Q: Which surface of the target, a phytoene synthase from Sphingomonas, does this antibody Fv cover?

A: A mostly helical face, where charged side chains lie among small hydrophobic patches. The structures and binding effects discussed here are predicted by a model, so none should be taken as an experimental result.

Q: The target sequence is MFNIDDAMADVVLKARDPALAAIKLAWWREQLQALDVTPPPAEPRLRAVSDHLIRNGVSGEQVSALEDGWLGVLHRDFDSASARGLILFGLLAQLLGEQKTEFQDLGRAWARADLARRTGETEWLRQGERTRVRVRRRMRPLTALAALALRDEERGFPLEPERTPGRSWALLRHRVSGRL

The starting Fv is VH: EVKLHQSGAELVNPGASVKISCKAPGYTSTTPTMEWVKQRPGHGLEWIGEINVSFDYTNYNEKFKDKATFTADTSSNTAYMQLSSLTSDDSAVYYCAKRYIMYWGQGTTVTVSS VL: DIELTQSPSSMYASLGERVTITCKASQDIIFFFNWFQQKPGKSPKTLIYHSSKLADGVPSRFSGSGSGQDYSLIISSLEFEDMGIYYCLQYWKKPRTFGGGTKLELK

Predicted structure:
Amino acid sequence: MFNIDDAMADVVLKARDPALAAIKLAWWREQLQALDVTPPPAEPRLRAVSDHLIRNGVSGEQVSALEDGWLGVLHRDFDSASARGLILFGLLAQLLGEQKTEFQDLGRAWARADLARRTGETEWLRQGERTRVRVRRRMRPLTALAALALRDEERGFPLEPERTPGRSWALLRHRVSGRL
Amino acid sequence: EVKLHQSGAELVNPGASVKISCKAPGYTSTTPTMEWVKQRPGHGLEWIGEINVSFDYTNYNEKFKDKATFTADTSSNTAYMQLSSLTSDDSAVYYCAKRYIMYWGQGTTVTVSS
Amino acid sequence: DIELTQSPSSMYASLGERVTITCKASQDIIFFFNWFQQKPGKSPKTLIYHSSKLADGVPSRFSGSGSGQDYSLIISSLEFEDMGIYYCLQYWKKPRTFGGGTKLELK
């Protein structure tokens, strides 16, 4: 799933032409939607979605919703751009048998911080709604990404370097307590 | 093939609210986004907004953000639109549609009495 | 908001005639564009999506073309069943917007 999101990120963030980026995003959407009715093509990432996600009750149509998030990035629509994280976290919660909506705010926070780190642009990193939640142990690997995102939101720019003791301590604290 | 079924026609008083349903019968629990469209006689079509039924995630046209509220019941794959503070301008046919290659519902006529 | 200007607003045409309906956007919409047909008392039916792709079950006499701001729906040989109102839609940016419609009537 993150491989598909990274493919769309490369289309959008490395593109010199927004029109071409949008056409390539539409191609990914159409290929993902087609997985619900046809066998996957030779493309390795589409095969992985078919083999690991479709088989486990996640539809290609659901994954294709990531296109709307990345179009939001192209249009600088901040609500749609952060919804990319809501979609990703919701799909991963579904795969783990959790409630899809429980992690919406955490997903949005992750997507804002992810965009800020990928682009270096301050406008993506905005204080959002804060959800106080204690996370079950099996969800903590996913929500650890949100723990780092919430830390980035609180600290602001310049963004903390990746492998600092402070980030490692935040991950350890979340892994042990489940609190955000 | 997705076939959308909407709730029946409504006759309502000014200032009241109405709730329209849109259900995709069958096994369409994987349909993530439902769009809503208004059609007034002689005034064409207006996009009201959308809801992702799978995640209860909404986008509204700014013109309708204080008029329409979208909800969904993911267990029944049913989307709802509530229209509030009704006026004569809200008298229209309202459609739900599946996103992109739009498969339209049959429409729901709302008439606001004068 | 992206405005779509549809032309003509109404027209009469004969059976077998080639019909062209145009839709002009206020800005580039990069092929994120649909055409719909609506018959009296019926819901709209999608004819063309993504500017030029024919929807399932739609006769091949319908075609779509265009780029940038200028898009066209073409009926190569008009048939009796083609009467109705035709609408264009852009879904490039939110809010989604529709053209004002073109009423097509037979002579």

How are residues identified?

A: Numbering runs sequentially along each chain, without an antibody numbering scheme. HC and LC mark the binder's heavy and light chains, and residues with neither label belong to the target. Each variant is made from, and compared with, the best design so far, called the reference.

Q: What comes of HC p.Asp56Gly in CDR-H2 with LC p.Phe31Ile in CDR-L1?

A: Predicted binding is improved, and this variant becomes the reference. HC position 56 has no steady target contact before or after, and LC Ile31 rests against Ile23 as the phenylalanine did. Nearby, LC Phe32 now reaches Ile23, and LC His50 gains a hydrogen bond to Glu30. The smaller side chain may let its neighbors settle closer, although the glycine could also contribute.

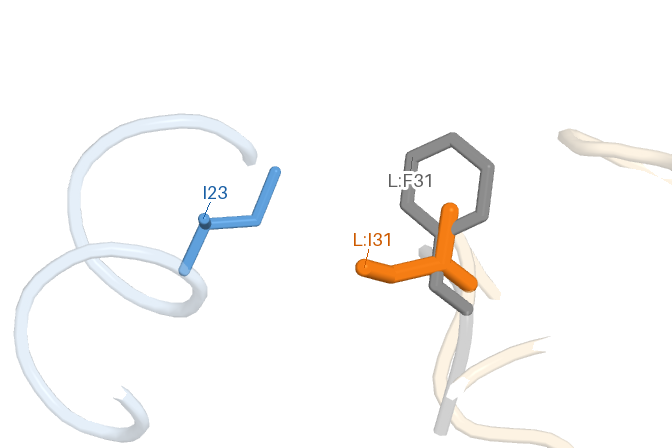
LC p.Phe31Ile beside target Ile23, with the old side chain gray, the new one orange and target residues blue. Here and below, any dashes link polar atoms that lie close in one sampled model; the text follows the consensus of the predictions, so the two can differ.

Q: How about HC p.Phe55Tyr with HC p.Tyr100Asn, in CDR-H2 and CDR-H3?

A: The pair is inferior by the score. In the reference, HC Phe55 lies against Ile87, Gly90, Leu91 and Lys100, with a backbone hydrogen bond to Gln104, while HC Tyr100 contacts Arg29 and hydrogen-bonds to Glu67. The variant docks differently: HC Tyr55 meets Ser50 and Arg55, and HC Asn100 bonds to Asp36 and Ser59. Either change could have unsettled the original pose.

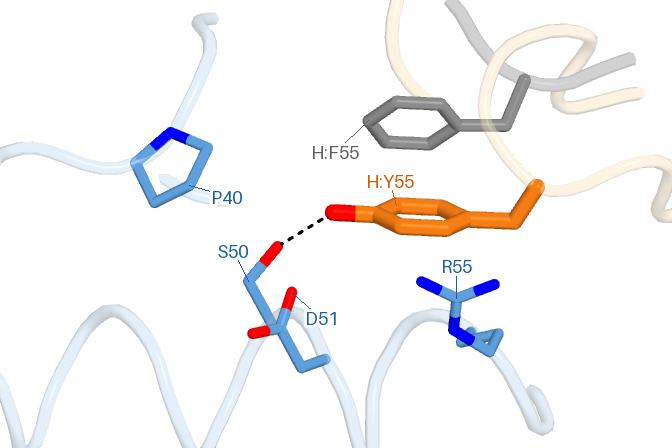
HC p.Phe55Tyr near target Ser50 and Arg55, with the reference laid onto the variant's pose.

Q: And HC p.Tyr100Ser alone?

A: Predicted affinity falls sharply. The model no longer places the Fv with confidence. Serine keeps a hydroxyl but is probably too short to reach Glu67, and it has no ring to lay against Arg29.

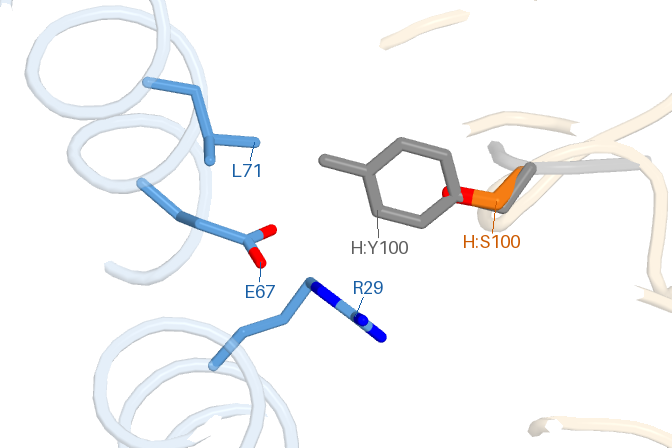
HC p.Tyr100Ser on the reference pose, with target Arg29, Glu67 and Leu71.

Q: What happens with HC p.Thr31Lys and HC p.Pro32His in CDR-H1?

A: They are strongly disfavored by the calculation, which yields no reliable arrangement. HC Thr31 has no steady contact in the reference and HC Pro32 only grazes Glu61, so lost contacts hardly explain this. The loop's shape may be disturbed.

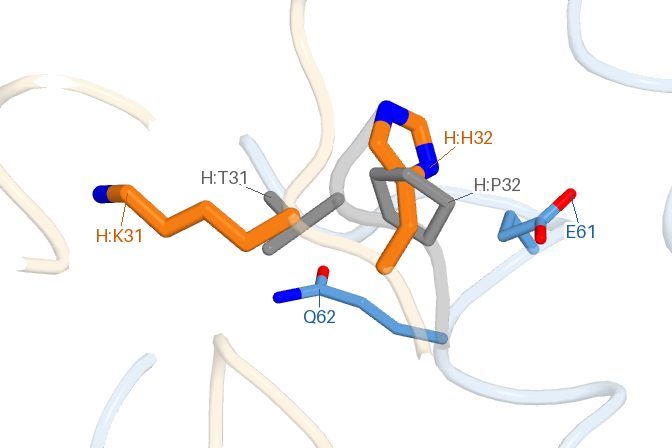
HC p.Thr31Lys and HC p.Pro32His near target Glu61 and Gln62.

Q: How does HC p.Pro32Tyr fare alongside LC p.Phe32Trp?

A: Predicted binding is reduced. HC Tyr32 meets Glu61 more fully, and LC Trp32 adds Ala26 to the phenylalanine's contacts with Ala22 and Ile23. However, LC Ile31 loses Ile23 and LC His50 loses its bond to Glu30. The larger rings may gain their contacts at their neighbors' expense.

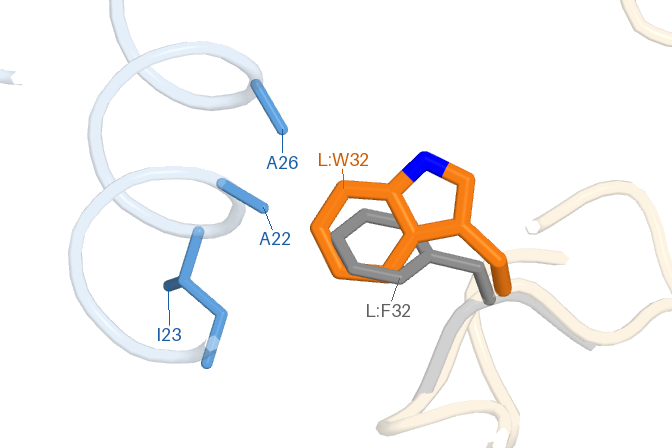
LC p.Phe32Trp with target Ala22, Ile23 and Ala26.

Q: What about HC p.Ser29Asp in CDR-H1 with HC p.Gly56Ser?

A: The combination is predicted to be very harmful, and the docking becomes uncertain. HC Ser29 only brushes Ser59 in the reference, and HC Gly56 has no regular partner. A new negative charge may suit this acidic region poorly, or CDR-H2 may benefit from glycine's flexibility; the contacts do not decide it.

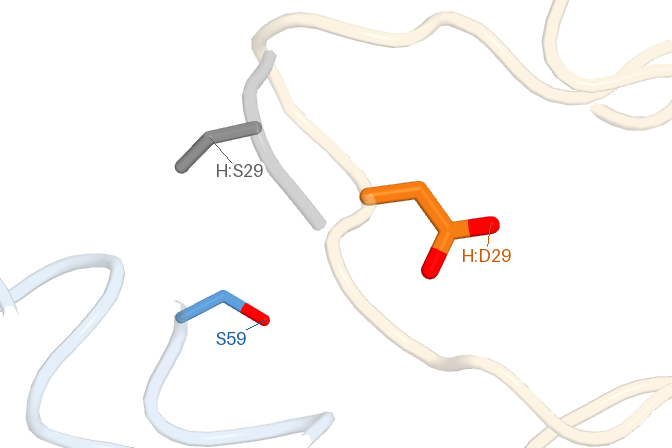
HC p.Ser29Asp on the reference pose, beside target Ser59.

Q: Suppose CDR-H2 takes HC p.Phe55Leu and HC p.Thr58Tyr?

A: That variant is far inferior by the score, with no dependable pose. Leucine keeps the hydrophobic character that HC Phe55 brings to Ile87, Gly90 and Leu91, but has another shape. Tyrosine adds bulk where HC Thr58 just skims Asp79. The loss cannot be assigned to either alone.

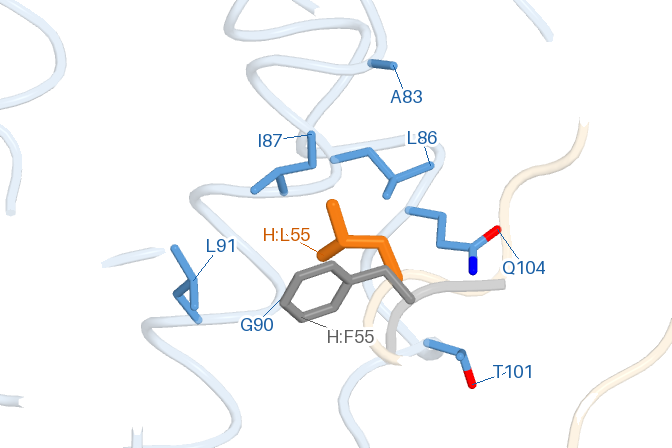
HC p.Phe55Leu on the reference pose, among target Leu86, Ile87, Gly90 and Leu91.

Q: What is the result of HC p.Tyr100Phe with LC p.Phe32Ile?

A: Predicted affinity falls steeply, and the Fv finds no convincing placement. HC Phe100 keeps the ring but lacks the hydroxyl for bonding to Glu67, while LC Ile32 removes the aromatic face lying on Ala22 and Ile23. Both losses plausibly matter.

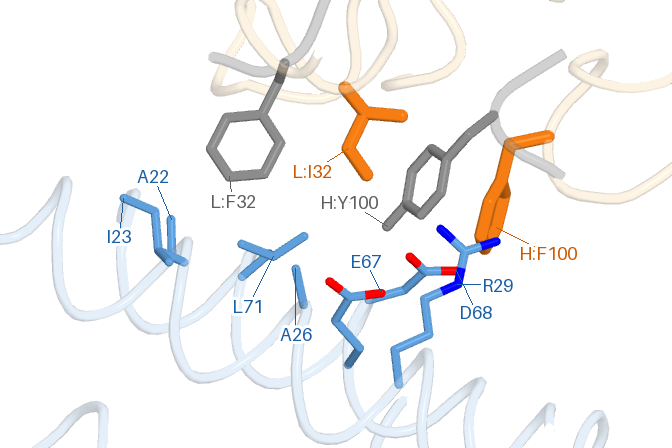
HC p.Tyr100Phe and LC p.Phe32Ile with target Ala22, Ile23, Arg29 and Glu67.

Q: And HC p.Thr30Arg with HC p.Thr58His?

A: Predicted binding is essentially unchanged, so the reference stays. HC Arg30 exchanges the threonine's faint contacts with Ser59 and Glu61 for packing against Asp36, and HC His58 skims Asp79 as before. The salt bridge from LC Lys53 to Glu30 disappears, perhaps canceling any gain.

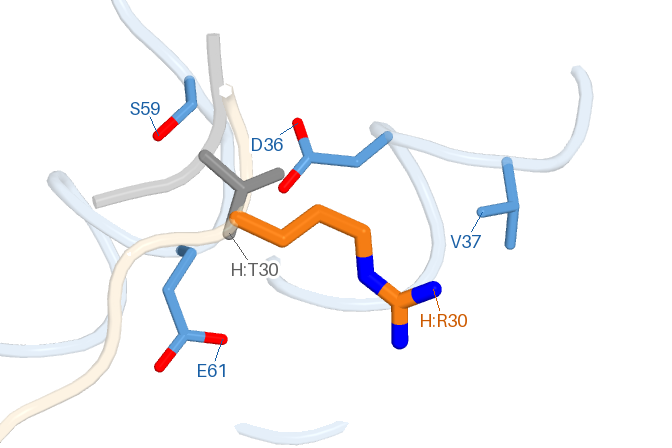
HC p.Thr30Arg near target Asp36, Ser59 and Glu61.

Q: What do HC p.Ser29Leu and the CDR-H3 change HC p.Arg99Tyr do?

A: The calculation disfavors them heavily and settles on no clear pose. In the reference, HC Arg99 forms a salt bridge with Glu67 and hydrogen-bonds to both the side chain and backbone of Ser64, despite the like charge of nearby Arg29. Tyrosine cannot reproduce that network. This seems likelier to matter than losing the light touch of HC Ser29 on Ser59, though the two are not separated.

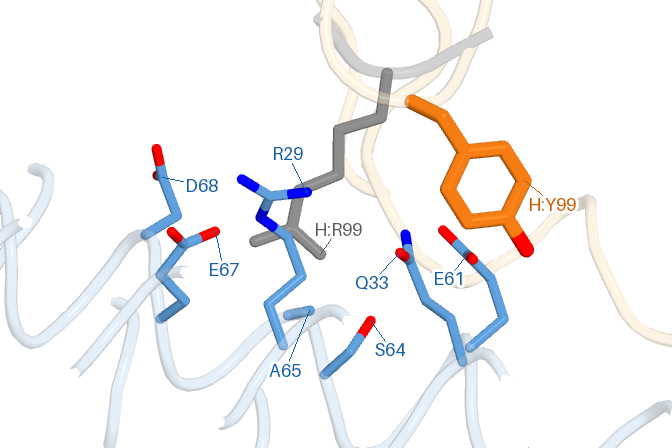
HC p.Arg99Tyr on the reference pose, with target Arg29, Ser64 and Glu67.

Q: How does the pair HC p.Pro32Asn and HC p.Tyr57Arg do?

A: Predicted binding is greatly reduced, leaving the placement unresolved. The ring of HC Tyr57 normally covers Ala83 and Leu86, and a charged arginine is probably a poor substitute on that nonpolar patch. Asparagine in place of HC Pro32, at the edge of Glu61, may also alter CDR-H1.

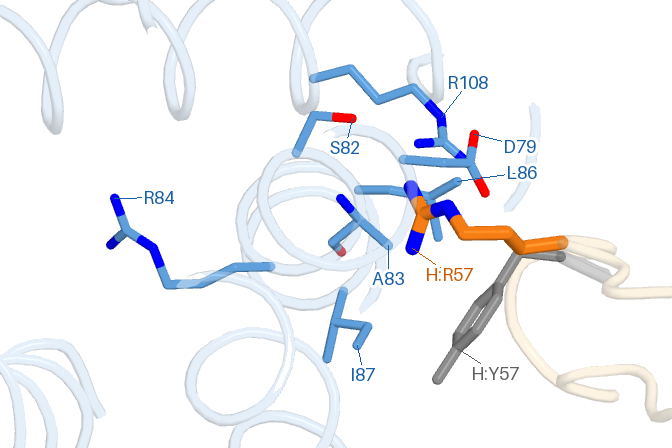
HC p.Tyr57Arg on the reference pose, near target Asp79, Ala83 and Leu86.

Q: What if CDR-H3 carries HC p.Arg99Asn and HC p.Tyr100Trp?

A: These are predicted to be severely harmful, and no trustworthy complex emerges. Asparagine is short and uncharged, so it cannot form the salt bridge to Glu67. Tryptophan remains aromatic but lacks the tyrosine hydroxyl. Both of these links to Glu67 are therefore probably compromised.

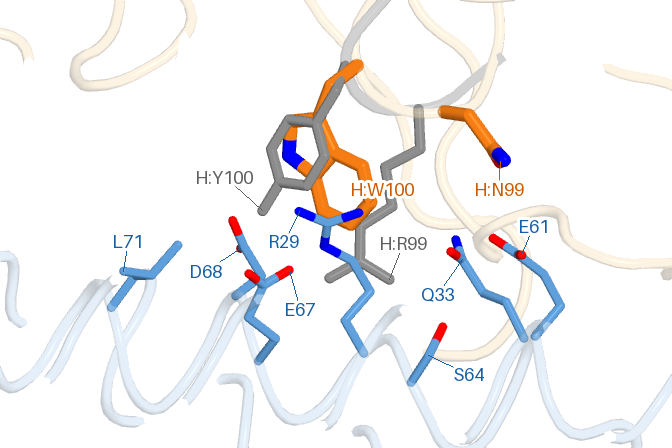
HC p.Arg99Asn and HC p.Tyr100Trp on the reference pose, with target Arg29, Ser64 and Glu67.

Q: And HC p.Arg99Met by itself?

A: There is a large fall in predicted affinity, again without a settled pose. Methionine is long and flexible like arginine, and would remove the repulsion from Arg29. This single change suggests that the charged group's bonds to Glu67 and Ser64 far outweigh that repulsion.

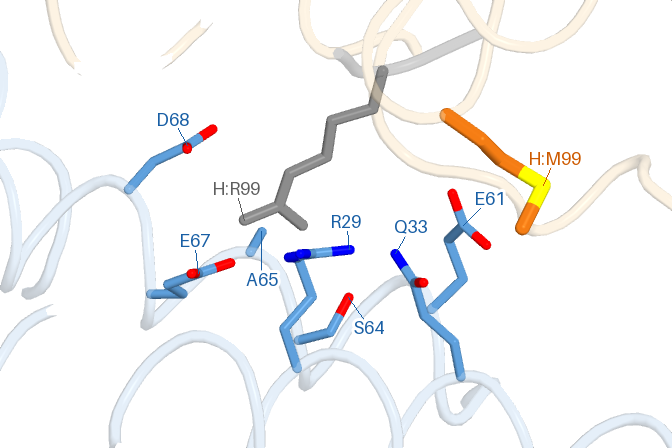
HC p.Arg99Met with target Arg29, Ser64 and Glu67.

Q: What follows from HC p.Thr31Asn with LC p.Lys94Thr in CDR-L3?

A: By the score the variant is much inferior, and its position on the target is uncertain. Threonine cannot keep the salt bridge from LC Lys94 to Asp68, an acid that also sits near HC Glu50. That is a plausible cause, but HC Thr31, despite lacking a steady contact, may help shape its loop.

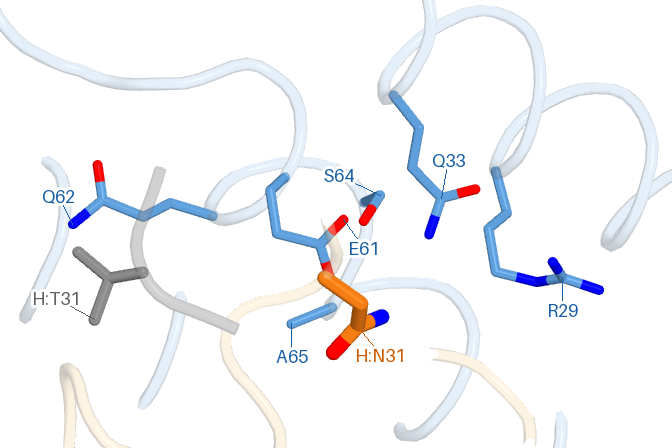
HC p.Thr31Asn on the reference pose, near target Glu61, Gln62 and Ser64.

Q: What about LC p.Phe32Tyr alone?

A: It is favored by the calculation and becomes the reference. The phenylalanine lay against Ala22 and Ile23; the tyrosine contacts Glu67 and Leu71, and hydrogen-bonds to Glu67 and the Ala22 backbone. The added hydroxyl apparently finds polar partners that a bare ring cannot use. Elsewhere, HC Tyr57 gains a hydrogen bond to Asp79 and LC His50 one to Arg29, while LC Ile30 loses Ile23.

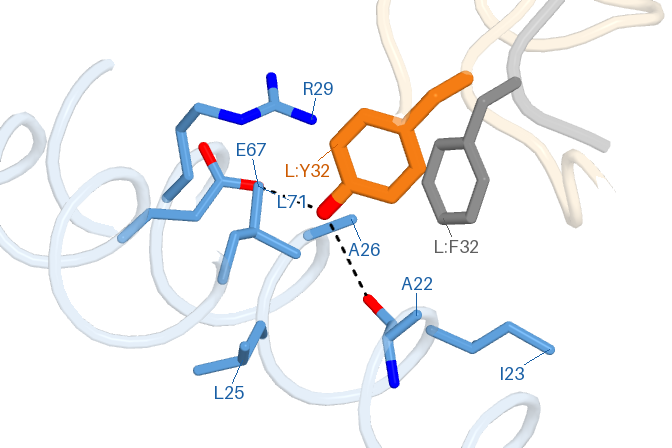
LC p.Phe32Tyr with target Ala22, Ile23, Glu67 and Leu71.

Q: And HC p.Pro32Ala with HC p.Phe55Val?

A: Predicted affinity rises, and both changes are carried forward. HC Ala32 sits against Glu61, which proline only grazed. HC Val55 gives up Gln62 and Lys100 but adds Leu86, keeping Ile87, Gly90, Leu91 and the backbone bond to Gln104, so this patch does not seem to need a ring.

HC Ser29 gains a hydrogen bond to Asp36 and HC Thr30 shifts from Glu61 to Gln62, while the bonds from HC Tyr57 to Ser80 and LC His50 to Glu30 are lost. Smaller residues may let both loops seat more closely, but neither change earns the credit alone.

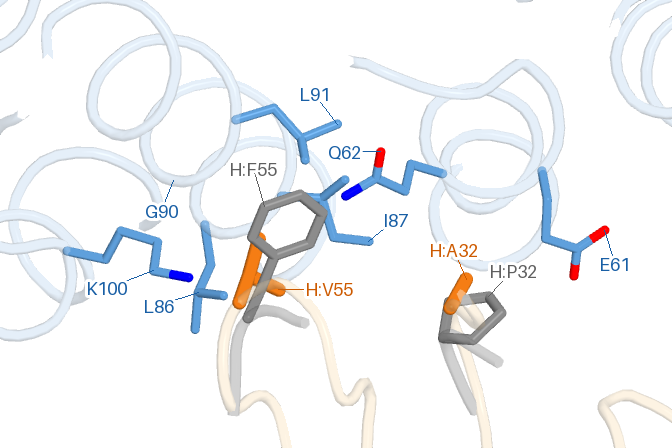
HC p.Phe55Val and HC p.Pro32Ala with target Glu61, Leu86, Ile87, Gly90 and Leu91.

Q: Which design is best overall?

A: The one combining HC p.Pro32Ala, HC p.Phe55Val, HC p.Asp56Gly, LC p.Phe31Ile and LC p.Phe32Tyr. It is far superior to the start by the score, and its interface is modeled with confidence.

Its sequence is VH: EVKLHQSGAELVNPGASVKISCKAPGYTSTTATMEWVKQRPGHGLEWIGEINVSVGYTNYNEKFKDKATFTADTSSNTAYMQLSSLTSDDSAVYYCAKRYIMYWGQGTTVTVSS VL: DIELTQSPSSMYASLGERVTITCKASQDIIIYFNWFQQKPGKSPKTLIYHSSKLADGVPSRFSGSGSGQDYSLIISSLEFEDMGIYYCLQYWKKPRTFGGGTKLELK

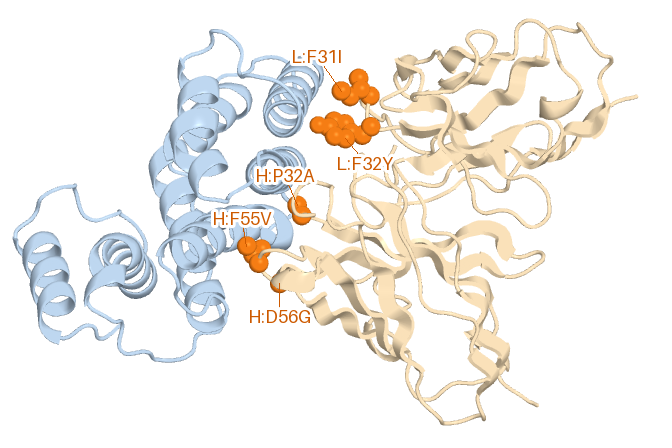
The whole final complex, with the target pale blue, the binder pale orange and side chains that differ from the start as orange spheres.

Q: What does this target want from a binder?

A: The predictions favor surrounding Glu67 with polar partners: arginine at HC 99, which also holds Ser64, and tyrosines at HC 100 and LC 32, which offer both packing and hydrogen bonds. Single changes support these three choices most directly.

With less certainty, they favor a compact hydrophobic residue at HC 55 against Leu86, Ile87 and Leu91, tyrosine at HC 57 over Ala83 and Leu86, isoleucine at LC 31 on Ile23, and small residues at HC 32 and HC 56. The final model also pairs LC Lys94 and LC Arg96 with Asp68, and LC Lys53 with Glu30, while LC Trp92, never varied, covers Ala22 and His75.

The calculations argue against replacing HC Arg99 or HC Tyr100 and, from paired changes only, against bulky rings at HC 32 or removing the charge at LC 94. Extra contacts are no guarantee of better predicted binding when neighboring residues lose theirs.